# Side-chain replacements in a minibinder against N-(5'-phosphoribosyl)anthranilate isomerase

A site built largely from loops poses a mixed chemical problem: charged side chains, hydroxyls and exposed backbone lie beside hydrophobic groups, and any polar group that a binder strips of water needs a new partner. The target here, N-(5'-phosphoribosyl)anthranilate isomerase from Flavobacteriales, presented such a site to an 82-residue minibinder.

Target sequence: MKLKICGMKYPENILEVSTLLPDYLGFIFWEKSSRYFDLEIPKIPESIKKVGVFVNATLEEILLKIKKYNLNLVQLHGNESPEFCKELKKSTIKIIKVFSVNDDFNFSALEPFEAVCDYFLFDTKGKLPGGNGITFNWQILEKYHSRKPFFLSGGIGLDDIKNIKKLNLPIYAIDVNSKFEIEAGLKNIELLKSFKNNLQTLNL

Starting binder sequence: MTDREFLKKLFDKLGREYGKLHRGNKKSRRFRLEFMNGSSFEGNFNESDMKKLRKELKKAYPDNKDDIDELMEDFYIDAKLQ

The predicted pose of the binder on its target:
Amino acid sequence: MKLKICGMKYPENILEVSTLLPDYLGFIFWEKSSRYFDLEIPKIPESIKKVGVFVNATLEEILLKIKKYNLNLVQLHGNESPEFCKELKKSTIKIIKVFSVNDDFNFSALEPFEAVCDYFLFDTKGKLPGGNGITFNWQILEKYHSRKPFFLSGGIGLDDIKNIKKLNLPIYAIDVNSKFEIEAGLKNIELLKSFKNNLQTLNL
Amino acid sequence: MTDREFLKKLFDKLGREYGKLHRGNKKSRRFRLEFMNGSSFEGNFNESDMKKLRKELKKAYPDNKDDIDELMEDFYIDAKLQ
Repeated sequence: MKLKICGMKYPENILEVSTLLPDYLGFIFWEKSSRYFDLEIPKIPESIKKVGVFVNATLEEILLKIKKYNLNLVQLHGNESPEFCKELKKSTIKIIKVFSVNDDFNFSALEPFEAVCDYFLFDTKGKLPGGNGITFNWQILEKYHSRKPFFLSGGIGLDDIKNIKKLNLPIYAIDVNSKFEIEAGLKNIELLKSFKNNLQTLNL
Repeated sequence: MTDREFLKKLFDKLGREYGKLHRGNKKSRRFRLEFMNGSSFEGNFNESDMKKLRKELKKAYPDNKDDIDELMEDFYIDAKLQ
């Protein structure tokens, strides 16, 4: 199981997190985010893939950021259409398309994206912090029957690892962010180290 | 902590732009928003009540429907990126 750490903001913190050798680092390019990235990415190991996170950005903006930061993947976190994904795919960048998953999620909504995205990301936290405060049952993801690899996301913390293991789902990667922070965009290295060690201990 | 910061941002914005906001305490999800036309909305911070609030705001402020939709979508997106 691969590890993605999203919401990197500070160059020194990027270097610190890189020492843990995650598979992916995420950089948010939505200006309204408290985790908006607008600095330089320091030199990091090539094994760590760089993911640009966008929300309803124009194709031109995405292409500029890909070139500026040498991004390996683009994560589309807004309402981007299959047609938009098809156009972006012409640049040969790998595409992660995000879907918010709840008890009522219609998995047939994924069908138009199958041919134009490389990965899906299922955000299972719900739309509002504590708004749908009932713990969402990840078992709904058993209805996902595609071979397309997916990231599991949505407020994942240390306490979730055992529950993730019990699901026995073909999860490609786990995506973490705010539960591992000292403050918005500043990752807590010791919490991340504990998380990675716990994933390894449980053969995830 | 992040949830607390998000709630503060939403409530501060609502209270500045769309009327008087009344909350119990910092940890309470219950609120009442008194609109400029004298009507009010009372609810809890949850997805169902936020959908109802969006509708009631648009009724109370018909000239601001697009701004209200943008505000609510921005808060939804920010929550997802956490």

All structures and effects on binding were computed, not measured. Each candidate carried one replacement and was compared with the baseline, the best design up to that point.

## D78→N

Binder D78 lay in helix 3. Its partners were unknown, because the starting design could not be placed reliably on the target. The binder bearing D78→N was predicted to stick less well than the baseline and was set aside. Its placement was also uncertain, so no contacts explained the cost of removing the charge.

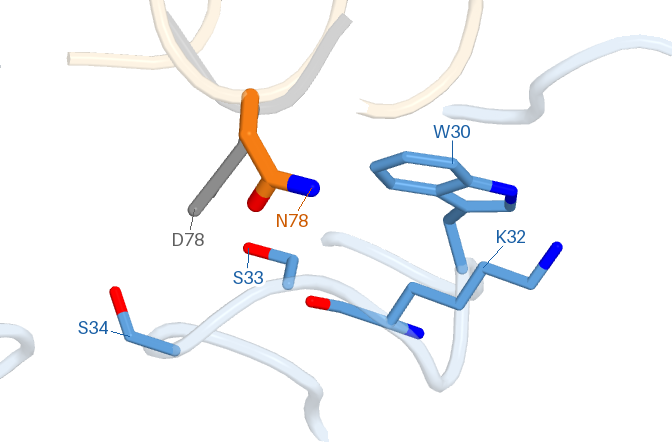
D78→N with target W30, K32, S33 and S34; close-ups show the old side chain in gray, the new in orange and target residues in blue. Dashes in these pictures mark polar contacts in a single prediction; the description keeps to bonds found in a majority of the models.

## L81→Y

Binder L81, also in helix 3, likewise had no assignable partners. When L81→Y was evaluated, the prediction was unfavorable, and leucine stayed. The larger, more polar ring may have fitted poorly, but there was no dependable pose to show it.

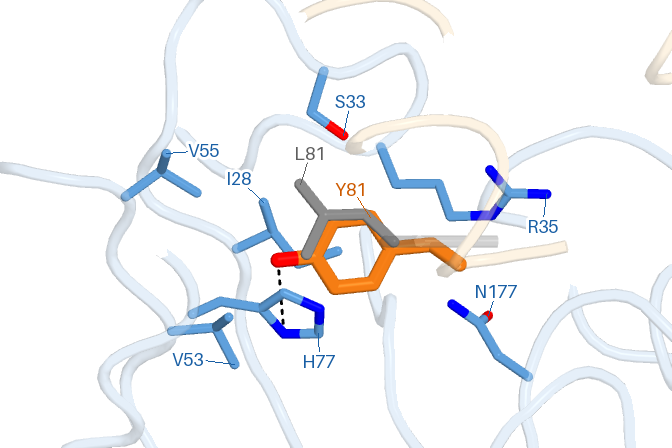
L81→Y with target I28, V53, V55 and H77.

## F45→Q

Binder F45 occupied a loop, with its contacts undetermined. Following F45→Q, the complex showed improved predicted binding, and the candidate became the baseline. The binder now adopted a credible pose, yet Q45 only grazed target G130, too little to explain the gain.

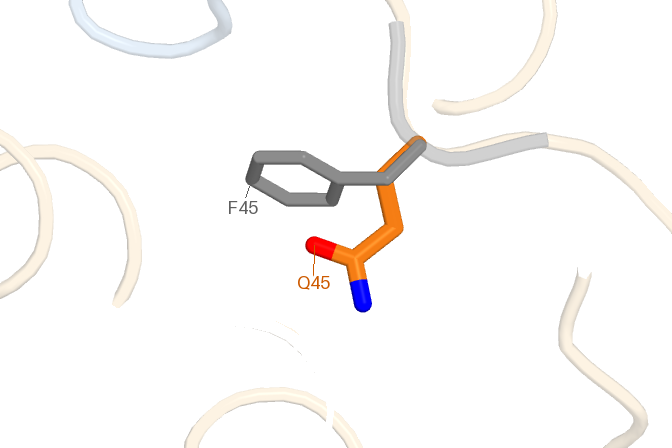
F45→Q, with the old binder laid onto the new pose and no target residue close enough to draw.

## R23→L

In helix 1, binder R23 rested against target E181 and E183, close to the like charge of target R35. R23→L impaired predicted binding and was dropped. The pose became uncertain. Arginine's fit with the acidic loop probably outweighed any repulsion from R35.

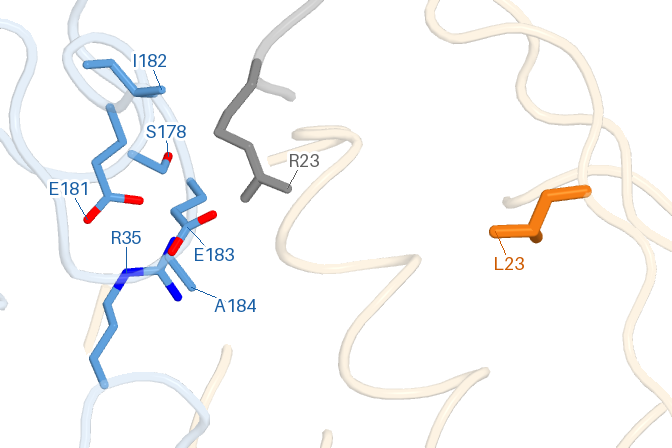
R23→L laid onto the earlier pose, with target R35, E181, I182 and E183.

## H22→N

Binder H22, in helix 1, brushed target K125, S178 and K179. The binder bearing H22→N was expected to stick about as well as the baseline, which was retained. N22 hydrogen-bonded to S178 and made a backbone hydrogen bond with K179, while binder Q82 shifted its packing from target S178 to R35. The new bonds perhaps only repaid the cost of displacing water.

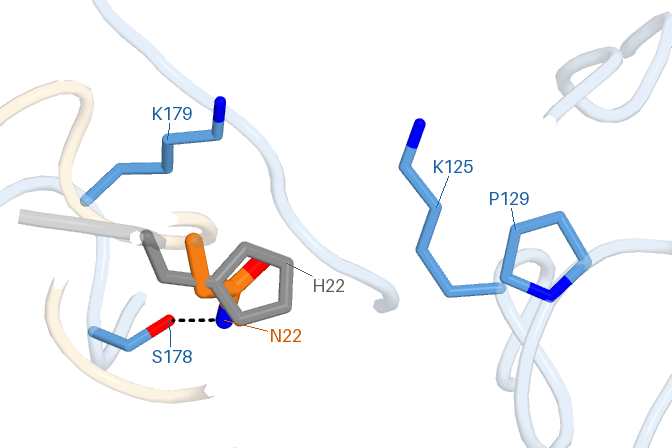
H22→N with target K125, P129, S178 and K179.

## H22→E

H22→E put an acid in place of the same lightly engaged histidine. The computed verdict was favorable, and the replacement was carried forward. E22 formed a salt bridge with target K125 and a hydrogen bond to target S178, and binder Q82 again shifted toward target R35. Asparagine had produced both the S178 bond and the shift without benefit, so the charge pair was the likely source of the gain.

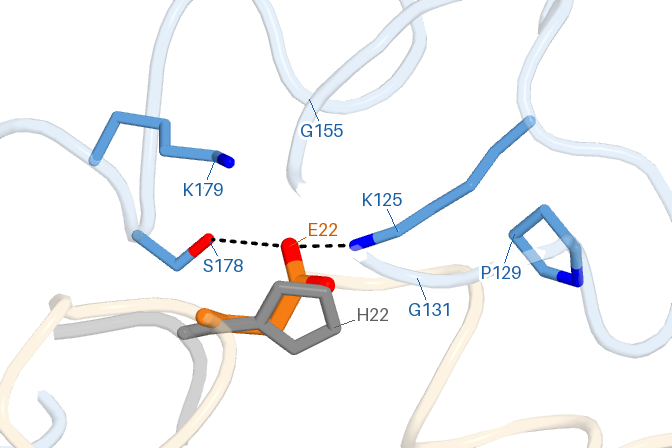
H22→E with target K125, P129, S178 and K179.

## L81→N

In the baseline, binder L81 nestled among target I28, W30, V55 and H77, with a backbone hydrogen bond to N177. Following L81→N, modelled binding was severely impaired, and leucine was kept. No reliable pose remained. Together with the tyrosine result, this suggested a pocket suited to a moderately sized, nonpolar side chain.

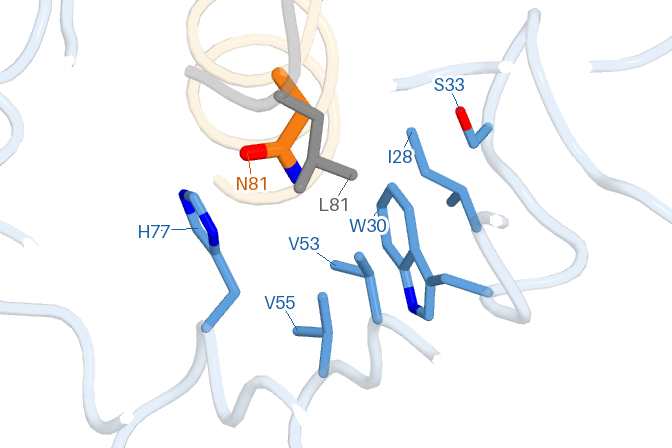
L81→N laid onto the earlier pose, with target I28, W30, V55 and H77.

## Q82→G

The binder's C-terminal residue, Q82, leaned on target R35 while its backbone hydrogen-bonded with target S178. Q82→G merited attention because it greatly improved predicted binding, and it entered the baseline. G82 kept the S178 bonds and added a backbone bond to target K125, while binder R23 gained packing against target I182 and a bond to its backbone. Removing the side chain probably let the terminus settle more closely among its polar partners.

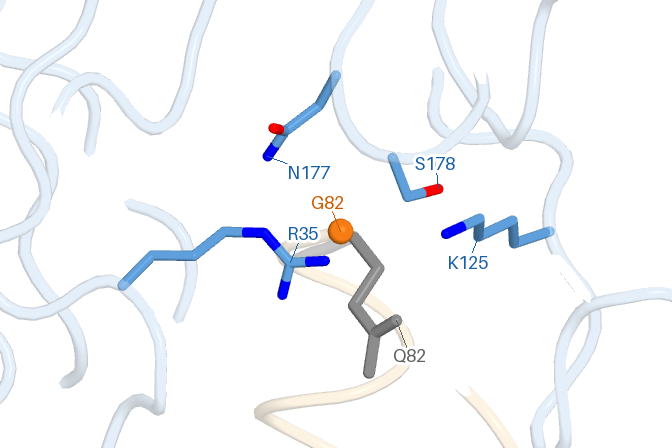
Q82→G with target R35, K125, N177 and S178.

## E22→S

Binder E22 paired with target K125 and hydrogen-bonded to S178. The binder bearing E22→S was predicted to stick far less well, so glutamate remained. S22 made no persistent contact, and binder R23 and R29 lost their bonds to the backbones of target I182 and G130, respectively. Serine apparently lacked the reach and charge to hold this region in place.

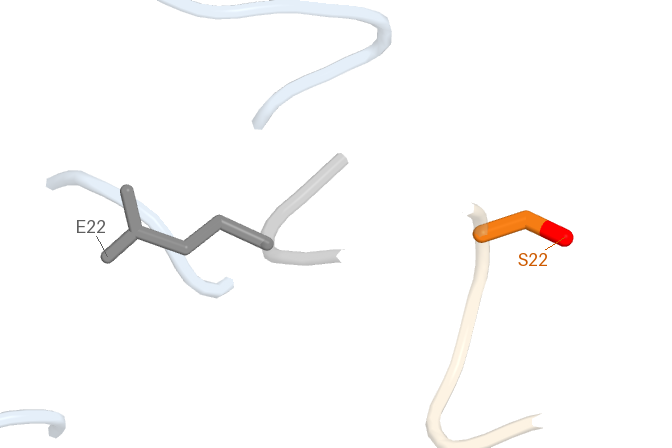
E22→S, with the old binder laid onto the new pose and no target residue near enough to draw.

## M72→F

Binder M72, in helix 3, had no lasting contact with the target. M72→F was assessed as neutral for predicted binding and was not adopted. Phenylalanine found no steady partner either, consistent with a position outside the interface.

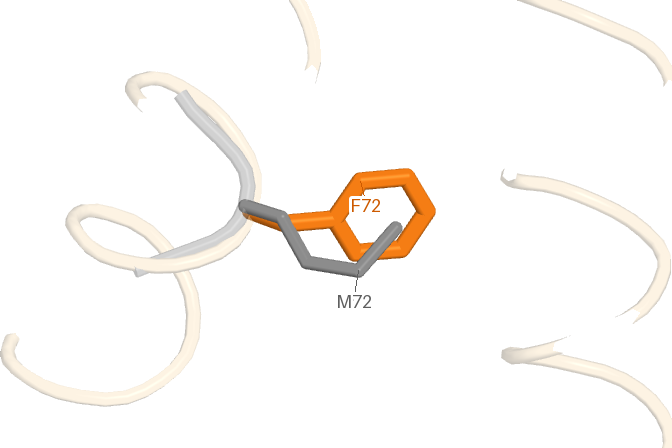
M72→F, with no target residue close enough to draw.

## E22→Y

E22→Y exchanged the binder's acidic partner for target K125 and S178 for an aromatic residue. The complex then showed greatly weakened predicted binding, and the baseline stood. Y22 had no stable contact, binder Y18 lost its packing on target P129, and binder R23 lost its packing on target E181 and its bond to I182. Bulk, it seemed, could not substitute for a well-placed carboxylate.

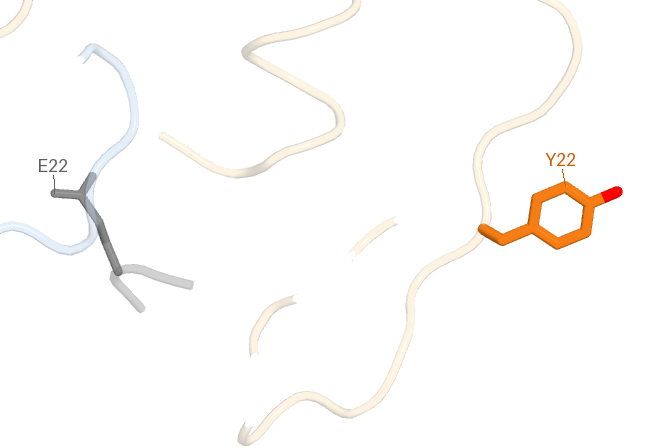
E22→Y, with the old binder laid onto the new pose and no target residue within drawing range.

## D74→N

Binder D74, in helix 3, lay against target W30 and K32 and formed a salt bridge with the latter. D74→N scarcely moved predicted binding, and aspartate stayed. N74 lost the salt bridge but preserved the packing. This charge pair apparently added little, perhaps because water competed for it.

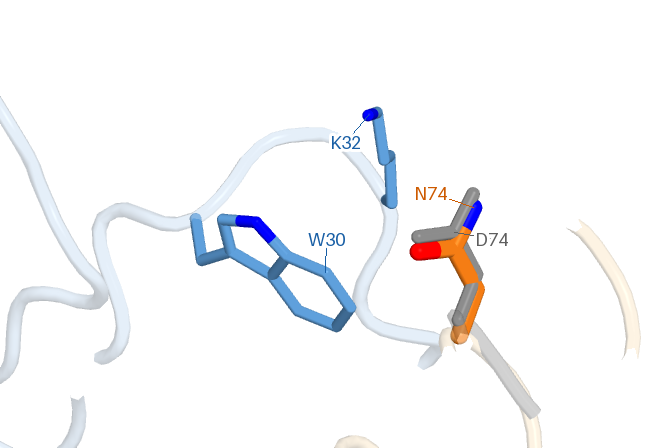
D74→N with target W30 and K32.

## G82→Y

Binder G82 held target K125 and S178 through its backbone. The binder bearing G82→Y was expected to stick much more weakly and was discarded. Y82 packed against target R35 and S178 and made backbone bonds to N177 and S178, but the K125 bond disappeared. Binder D78 gained packing on target W30, while binder R23 approached the like charge of target R35. The added contact probably could not offset a less favorably seated terminus.

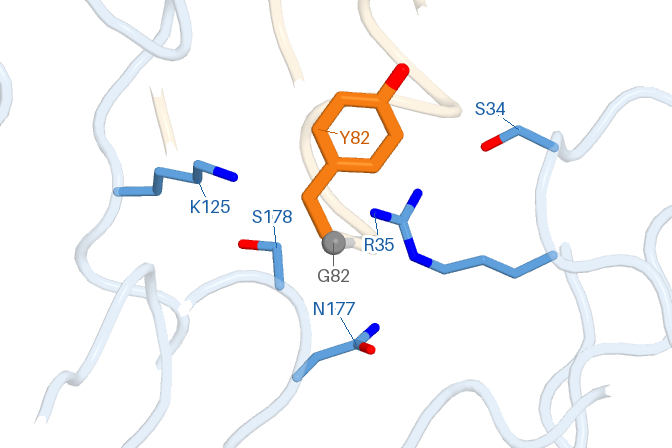
G82→Y with target R35, K125, N177 and S178.

## Y18→T

In helix 1, binder Y18 lay against target P129 and hydrogen-bonded to its backbone. The prediction for Y18→T was neutral, leaving the baseline unchanged. T18 touched target P129 and G130, and binder L21 and E22 also met G130. Binder R29 moved its hydrogen bond from target G130 to G131, and binder Y76 lost contact with target L128. Gains and losses along this loop seemed to cancel.

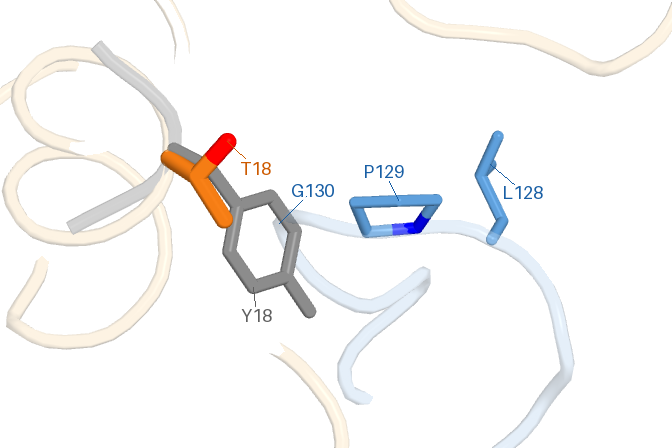
Y18→T with target L128, P129 and G130.

## K80→Q

Binder K80, in helix 3, hydrogen-bonded to target S100. Following K80→Q, computed binding was essentially unchanged, and lysine was retained. Q80 rested against target G126 instead, suggesting that the S100 bond was replaceable.

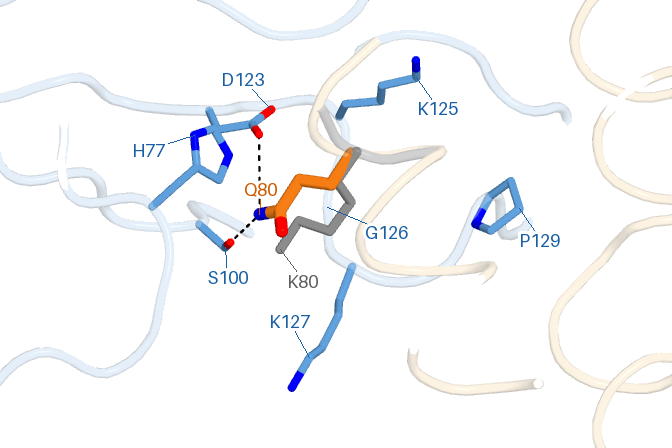
K80→Q with target S100, D123, K125 and G126.

## D78→H

In the baseline, binder D78 sat against target S33 and hydrogen-bonded to S33, S34 and the S34 backbone. D78→H was instructive because it sharply impaired predicted binding, and it was not kept. The candidate could not be placed reliably. Since asparagine had also fared worse, the serine loop probably favored a compact, charged hydrogen-bond acceptor.

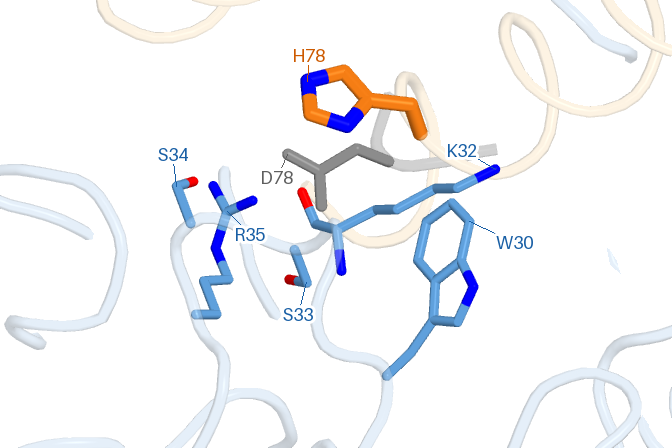
D78→H with target W30, K32, S33, S34 and R35.

## The design with F45→Q, H22→E and Q82→G

The best design carried these three replacements and was predicted to bind far better than the start, with a confidently modelled interface.

Final binder sequence: MTDREFLKKLFDKLGREYGKLERGNKKSRRFRLEFMNGSSFEGNQNESDMKKLRKELKKAYPDNKDDIDELMEDFYIDAKLG

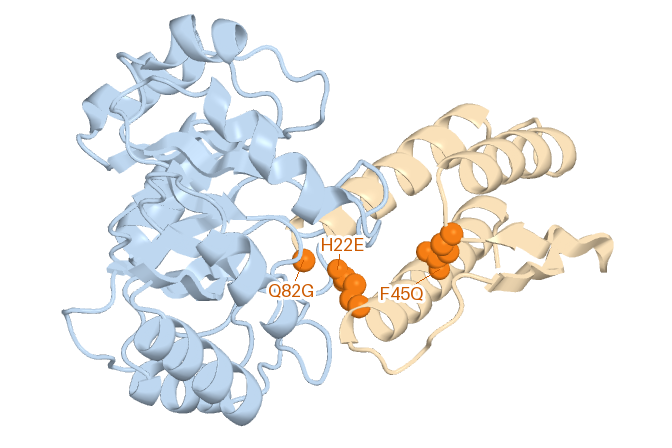
The final complex, with the target in pale blue, the binder in pale orange and side chains that differ from the start as orange spheres.

## What the predictions favored

The predictions favored a hydrophobic anchor surrounded by well-placed polar groups. On the binder, that meant leucine at 81 for the target's I28, W30, V55 and H77 pocket, aspartate at 78 for its serine loop, glutamate at 22 for K125 and S178, and arginine at 23 for its acidic loop. Glycine at 82 was preferred for backbone bonding at the terminus, and glutamine at 45 was preferred to phenylalanine for reasons the contacts left unclear.

Binder positions 18, 72, 74 and 80 each tolerated the one replacement tried. The changes to avoid, by these predictions, were loss of the charge at 22, 23 or 78, a polar or bulky aromatic residue at 81, and a large side chain at 82.